# Fitting a minibinder to a Verrucomicrobiaceae carrier domain

The site on this carrier domain-containing protein from Verrucomicrobiaceae mixes exposed hydrophobic side chains with polar and charged ones. A binder has to cover the greasy surface without stripping water from charges that then find no partner. The structures and binding outcomes below are computer predictions, not measurements.

Target sequence: MSSNPNRDPETLRRTLLTLVNEELPRLHGRTPQDWPPVSSDTQLFETGRLDSLSILHLIGAIEDHTGQPVPDWLVSMKYFQSIETITQTFGHEPTHSNA

Starting 94-residue minibinder: SEEEEEEEIEKELKKNKKRFFKYFPADVNLIIEHIDFKYKKEKDEEEKEKLLKVKNEIEKNKKDKKKIKKILKESADLFIDKPQKNYYKRILKA

Modelled complex:
């Protein structure tokens, strides 16, 4: 228990899984049959589950989780490859300019 | 019901419309990055040419939000999955 419960990476992971598996399909008119659930490891751009516009929803969820704006240099496909990648990038560290 | 679901969709559209271009021009760069991703995977030469043309138009108008919105409304089908296109046209407000 080294972090604030609201910033706990498991909470962010669960929020993002719900967003990608339930909220976005509803907004896009998809059904579970043609939009099966992803896991944390699913490659979101390769599978067509995420695009440069639907990232807006994930950014909103991340900002709600962290309480801070996502830095401009993190607004890139590199950091949004999978829910696992997003959780590692934003679930533990408040921000960074280095690797 | 259908009416309640449409109302929730409208609330989400309103929230995400406010987020659109919040990170300008980083979010334009993200769009360019996504078009490049599609370009690399596309095997049809005609589709590749369309993607390159849209990318060039976006780069030319990178600092003009109004023109970027217009380009996206007209061309997002090329790099955004078909089921999502109507949703994004609503966000961009035709």
């Amino acid at each position: 228990m080294s972090s604030n419960p609201n910033r706990d990476p498991e909470t962010l992971r669960r929020t993002l899984l719900t967003l990608v598996n339930e909220e976005l399909p509803r907004l896009h008119g998809r059904t579970p049959q043609d939009w099966p659930p992803v896991s944390s490891d699913t490659q979101l751009f390769e599978t067509g589950r995420l695009d440069s516009l639907s990232i807006l929803h994930l950014i909103g969820a991340i900002e709600d989780h962290t309480g801070q704006p996502v830095p401009d240099w993190l607004v890139s496909m590199k950091y949004f490859q999978s829910i696992e990648t997003i959780t590692q990038t934003f679930g533990h560290e408040p921000t960074h300019s280095n690797a | 019901s259908e009416e309640e679901e449409e109302e929730e969709i409208e609330k989400e559209l309103k929230k995400n419309k406010k987020r659109f271009f919040k990170y300008f021009p980083a979010d334009v760069n993200l769009i360019i990055e996504h078009i490049d991703f599609k370009y690399k995977k596309e095997k049809d030469e005609e589709e590749k040419e369309k993607l390159l043309k849209v990318k060039n138009e976006i780069e030319k108008n990178k600092k003009d939000k109004k023109k970027i919105k217009k380009i996206l409304k007209e061309s997002a089908d090329l790099f955004i999955d078909k089921p999502q296109k109507n949703y994004y046209k609503r966000i961009l407000k035709a």

Every mutation was in the binder, and each mutant was built on and compared with the running best.

## 1. Y23->K + F37->I + P83->V

In helix 1, Y23 lay against target I59 and V75 and hydrogen-bonded to E63, while F37 covered target F45, E46 and M77. P83, in helix 4, met target R30. The mutations greatly weakened predicted binding. No reliable pose emerged, possibly because two aromatic contacts were removed at once.

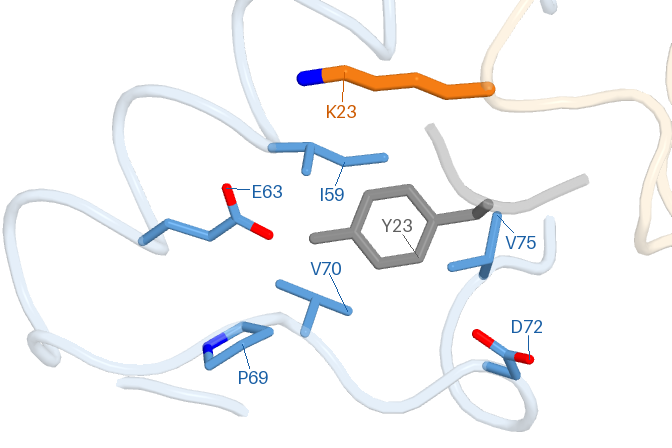
Y23->K laid onto the earlier pose near target I59, E63 and V75, with the old side chain gray, the new one orange and target residues blue. Each close-up shows one of several predicted models, with close polar atoms joined by dashes; some don't hold up in repeat predictions, and the text doesn't count them.

## 2. L30->V + I80->V + Y88->D

L30 in helix 1 touched target S52, I55, S76 and M77. Loop residue I80 met target D51 and L53, and Y88 in helix 4 shared that leucine. The binding outlook was likely strongly negative. The binder could not be placed confidently. A carboxylate beside a leucine is a plausible cause, though it was not tested alone.

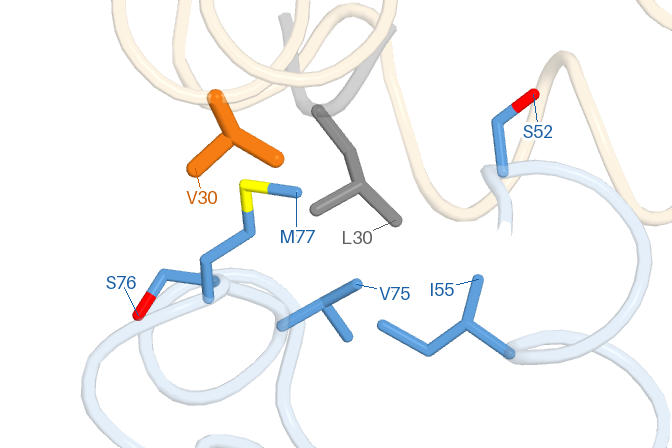
L30->V beside target S52, I55, S76 and M77.

## 3. E8->Q + K41->R

In helix 1, E8 had no stable target contact, and K41 formed a salt bridge with target E46. Due to these mutations, the modelled interaction was reinforced, and the mutant became the running best. Q8 still had no partner, R41 only grazed target E46, and binder A26 gained target V75. These contacts do not clearly explain the gain.

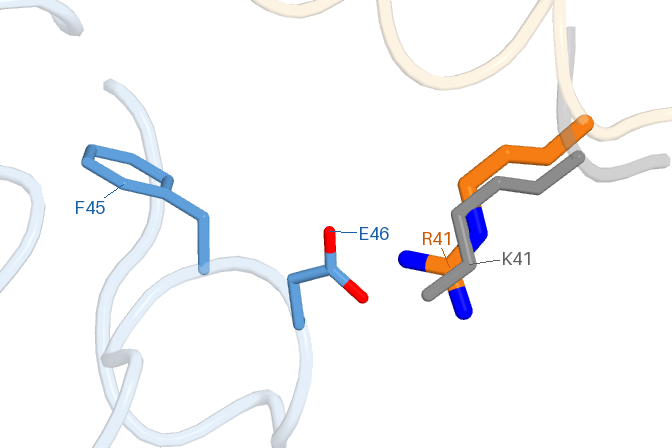
K41->R beside target F45 and E46.

## 4. N16->Q + I80->R

N16 in helix 1 hydrogen-bonded to target H57, and I80 rested on target D51 and L53. The pair weakened predicted binding. Q16 touched target L56 and H57 without the hydrogen bond, and R80 scarcely reached the isoleucine's former partners. Either loss could have mattered.

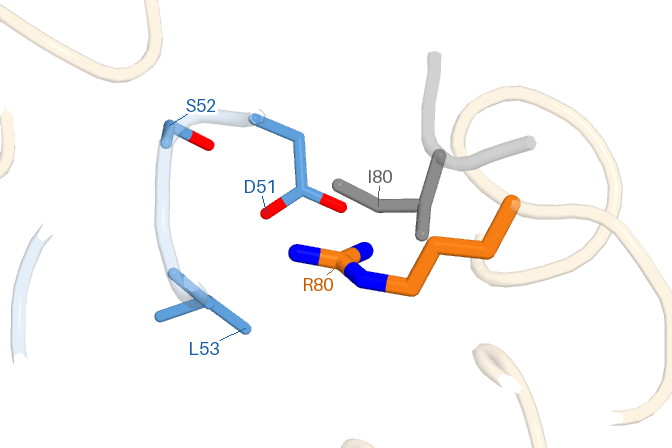
I80->R beside target D51, S52 and L53.

## 5. A26->K + F37->V

A26 in helix 1 sat against target D72 and V75, and F37 against target F45, E46 and M77. The predicted outlook was sharply negative. K26 formed a salt bridge with target D72, but the binder shifted, bringing V37 to target G48 and L50 and separating binder N16 from target H57. The new charge pair apparently could not offset the lost packing.

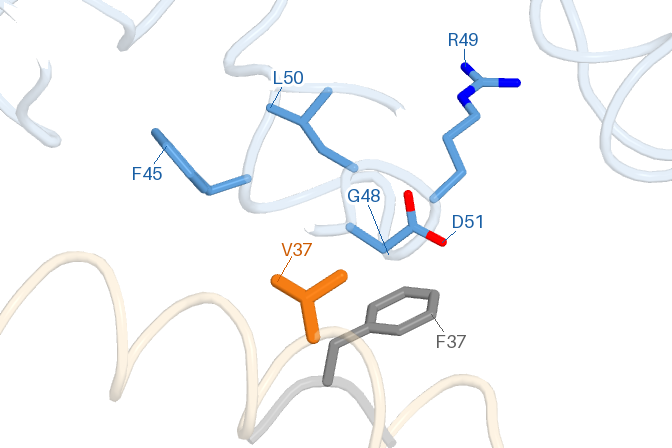
F37->V near target F45, G48 and L50, with the old binder laid onto the new pose.

## 6. F20->R + D81->L

F20 in helix 1 covered target L53 and L56, while loop residue D81 brushed target G48. With these mutations, the computed interaction was severely undermined. There was no dependable pose, perhaps because a charged arginine is a poor cover for two leucines.

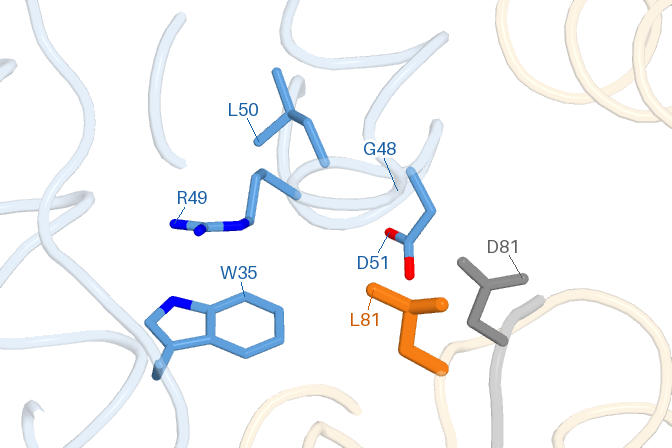
D81->L near target W35, G48 and R49.

## 7. H34->F + F37->L

H34 in helix 1 contacted target F45, D51, S52 and M77, hydrogen-bonding to the serine. F37 lay a turn away on target F45, E46 and M77. The mutations weakened predicted binding drastically. The pose became uncertain, and leaving position 34 without a polar group may have contributed.

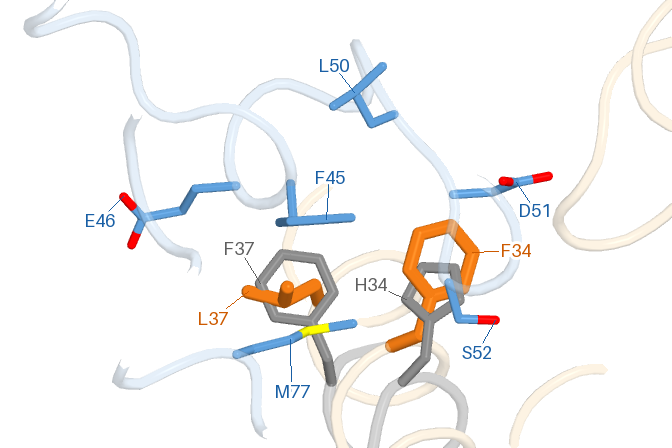
H34->F + F37->L near target F45, D51, S52 and M77.

## 8. N16->D + R19->I

N16 hydrogen-bonded to target H57, and R19, a turn along, lay over target G60. The binding outlook was likely very negative. No trustworthy complex resulted. Both mutations made this stretch more negative, which may suit the nearby target E63 and D64 poorly.

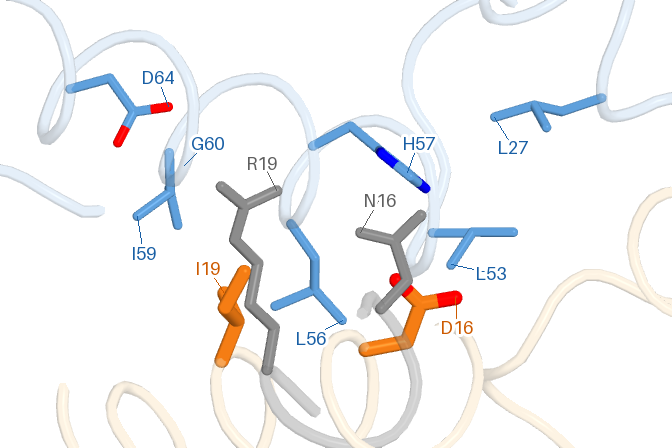
N16->D + R19->I near target H57, G60 and D64.

## 9. D27->I + H34->Y

D27 in helix 1 hardly reached target L56, while H34 sat among target F45, D51, S52 and M77. Due to this pair, the modelled interaction was greatly reinforced, giving a new running best. I27 settled onto target L56, and Y34 contacted target F45, D51 and S52 without the histidine's hydrogen bond. Replacing a charge beside leucine with hydrocarbon probably helped, as may the larger ring, but their effects were not separated.

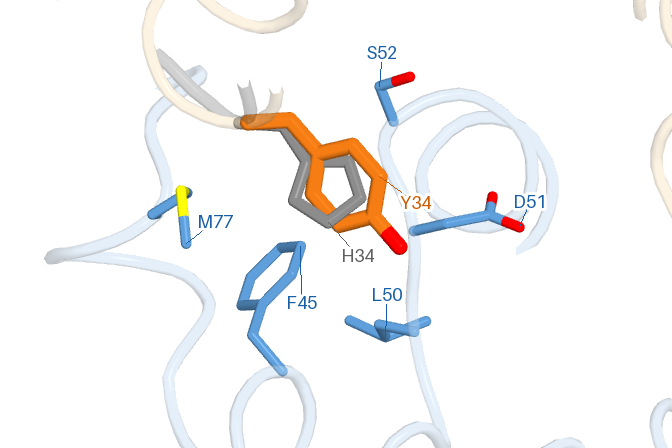
H34->Y beside target F45, D51 and S52.

## 10. E33->A + Y87->W

E33 in helix 1 hydrogen-bonded to the backbone of target M77, and Y87 in helix 4 leaned on target H57. The mutations greatly weakened predicted binding. A33 only skimmed target M77, W87 had no lasting contact, and binder Q84 and Y88 lost target H28 and L53, respectively. The bulky indole may have unseated helix 4.

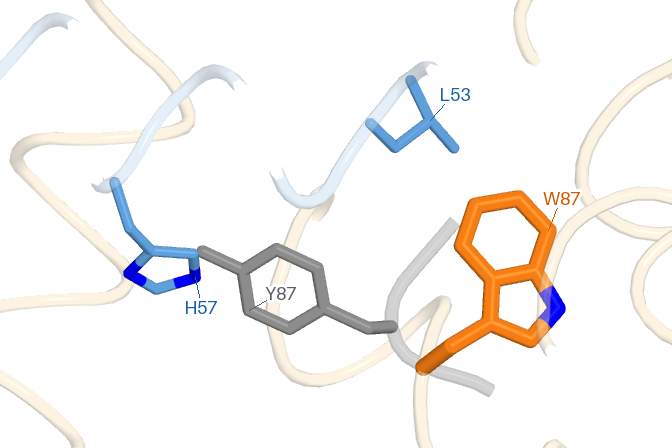
Y87->W near target L53 and H57.

## 11. E33->P + Q84->E

E33 held the backbone of target M77, and Q84 in helix 4 touched target H28. The computed outlook was strongly negative. P33 met target F45 and M77, and E84 formed a salt bridge with target R30, but binder A26, L30 and Y34 each lost a contact. Proline, lacking a backbone NH, may have distorted helix 1.

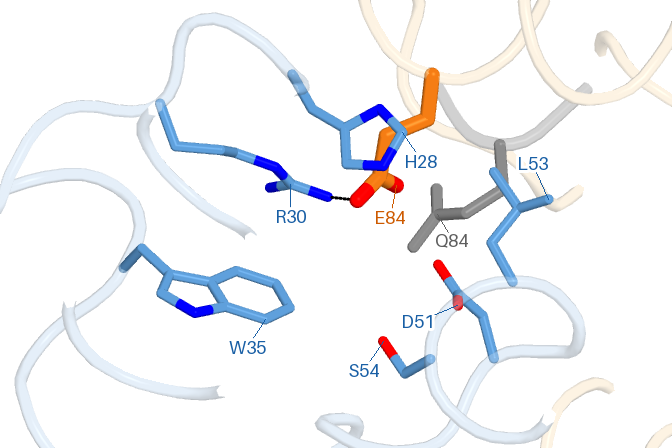
Q84->E near target H28, R30 and L53.

## 12. I31->W + Y88->I

I31 in helix 1 touched target S52, while Y88 hydrogen-bonded to that serine and lay against target L53. Due to these mutations, the predicted interaction was undermined. W31 still met the serine and I88 the leucine, but the hydrogen bond was gone. That loss, or the added bulk at position 31, could be responsible.

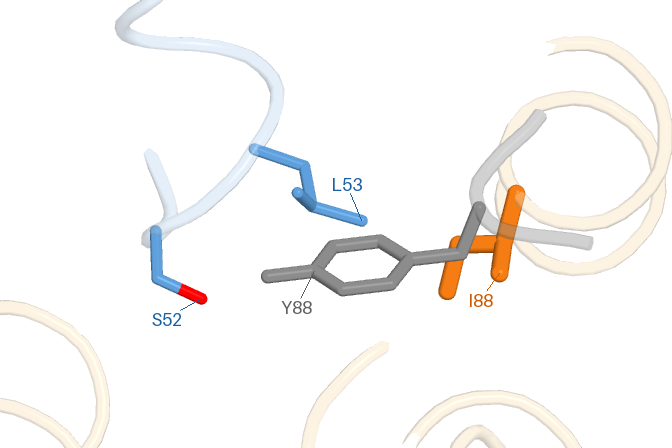
Y88->I beside target S52 and L53.

## 13. L30->V + I31->V + I80->V

L30 contacted target S52, I55, S76 and M77, I31 met target S52, and I80 grazed target D51. The three valines strengthened predicted binding and joined the running best. V30 exchanged target M77 for V75, while V31 and V80 kept the earlier contacts. Binder Y23 gained target V75, and binder Q84 hydrogen-bonded to the backbone of target G48. Smaller side chains may have allowed closer seating. Two of these mutations also appeared in mutant 2, casting suspicion on Y88->D there, although the background differed.

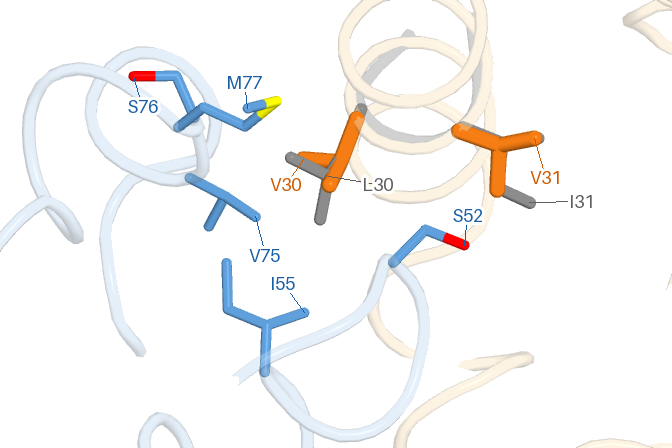
L30->V + I31->V near target S52, I55, V75 and S76.

## 14. Y23->F + E33->I

Y23 lay on target I59 and V75 and hydrogen-bonded to target E63 and the V70 backbone. E33 contacted target S76 and M77. The binding outlook was likely neutral, so the running best stood. In a shifted pose, F23 met target I59, V70, D72 and V75, and I33 met target F45 and M77. New packing may have balanced the lost hydrogen bonds.

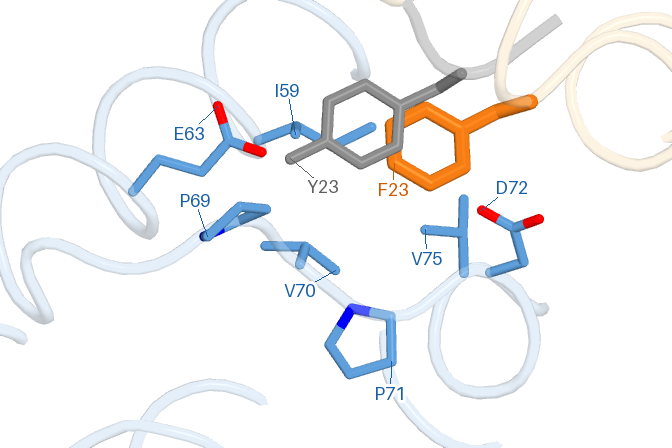
Y23->F near target I59, E63, V70 and V75.

## 15. E5->D + V31->Y

E5, early in helix 1, brushed target R26, and V31 rested on target S52. With this pair, the modelled interaction was badly undermined. D5 had no steady partner, and Y31 touched target S52 while binder Y34 lost it. As with tryptophan, a large ring at position 31 may have crowded the serine.

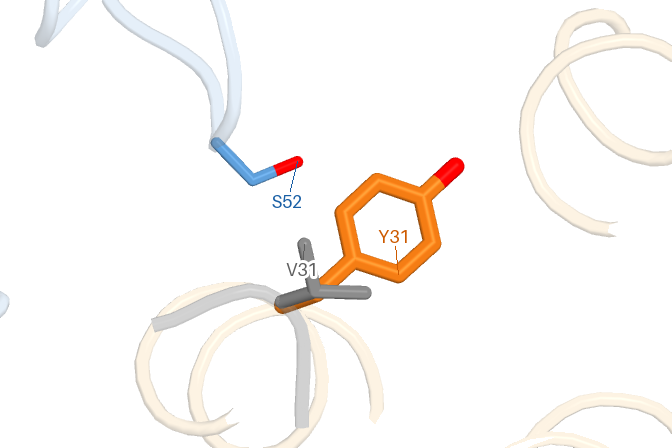
V31->Y beside target S52.

## 16. I27->L + F79->I

I27 sat on target L56, and F79 in helix 3 lightly touched target S52. The mutations weakened predicted binding. Binder L27 kept its contact, but I79 had none that persisted, and binder V30 lost target I55 and S76. Side-chain shape thus seemed to matter, since both positions remained hydrophobic.

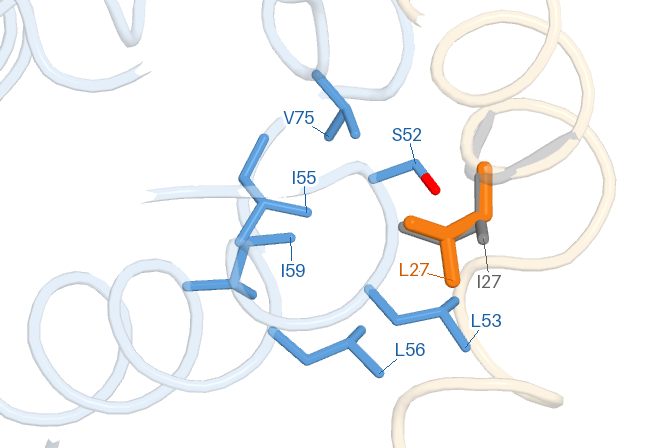
I27->L near target I55, L56 and V75.

## 17. E33->N + Y87->F

E33 contacted target S76 and M77, while Y87 lay against target L27, H28 and H57, hydrogen-bonding to the last. The predicted outlook was neutral, and neither mutation was kept. N33 scarcely reached target M77, but F87 retained all three neighbours, suggesting that the ring mattered more than its hydroxyl.

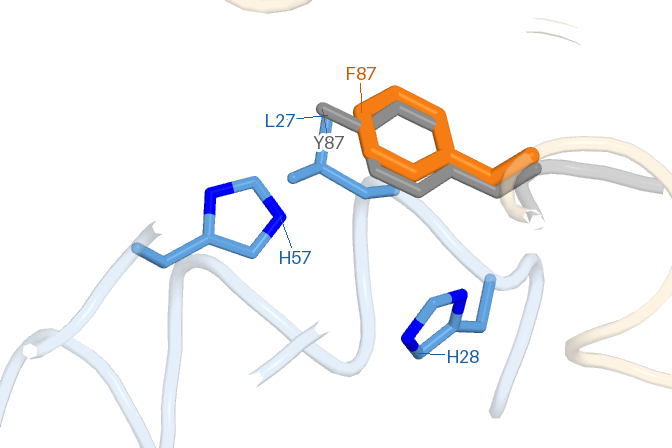
Y87->F beside target L27, H28 and H57.

## 18. R19->A + F37->L

R19 touched target L56 and G60 and formed a salt bridge with E63. F37 covered target F45, E46 and M77. The computed interaction was essentially undisturbed, and the running best stayed. L37 kept all three partners. A19 made little contact, but binder K15 reached target G60 and paired with D64, perhaps compensating.

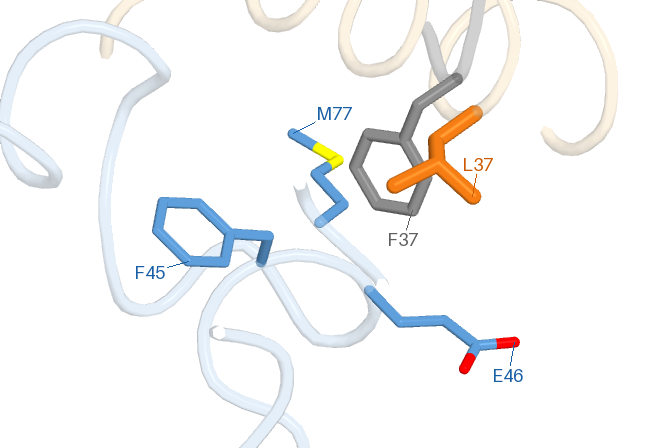
F37->L beside target F45, E46 and M77.

## The final design and what the target wants

Mutant 13 was the overall best, with far better predicted binding than the start. It carried E8->Q + D27->I + L30->V + I31->V + H34->Y + K41->R + I80->V.

Final sequence: SEEEEEEQIEKELKKNKKRFFKYFPAIVNVVIEYIDFKYKREKDEEEKEKLLKVKNEIEKNKKDKKKIKKILKESADLFVDKPQKNYYKRILKA

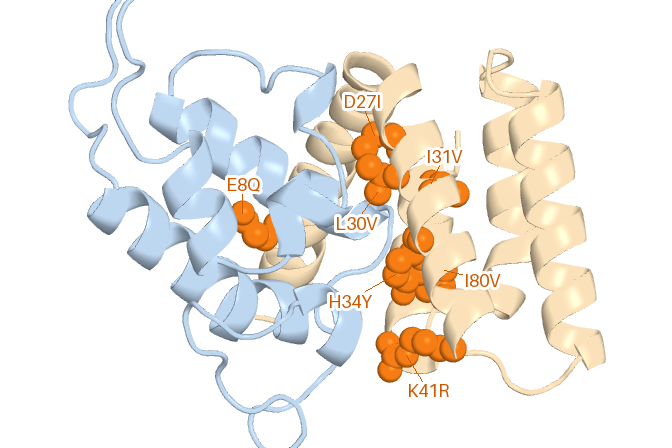
The final complex, with the target pale blue, the binder pale orange and side chains that differ from the start as orange spheres.

Because mutations came in groups, preferences at single positions are inferred. The predictions favored a largely hydrophobic face on helix 1: F20 on target L53, an aromatic ring at 23 against target I59 and V75, and I27 on target L56. Around target S52 and F45, they favored compact valines at binder positions 30 and 31, tyrosine at 34, and phenylalanine or leucine at 37. Target H57 was best matched by binder N16 and a tyrosine or phenylalanine at 87, and target S52 and L53 by binder Y88. Binder positions 19 and 33 tolerated some substitution.

The predictions disfavored mutants with charges at binder positions 20, 23, 26, 80 or 88, large rings at 31, tryptophan at 87, proline at 33, or beta-branched residues at 37. New salt bridges did not rescue mutants that lost core packing.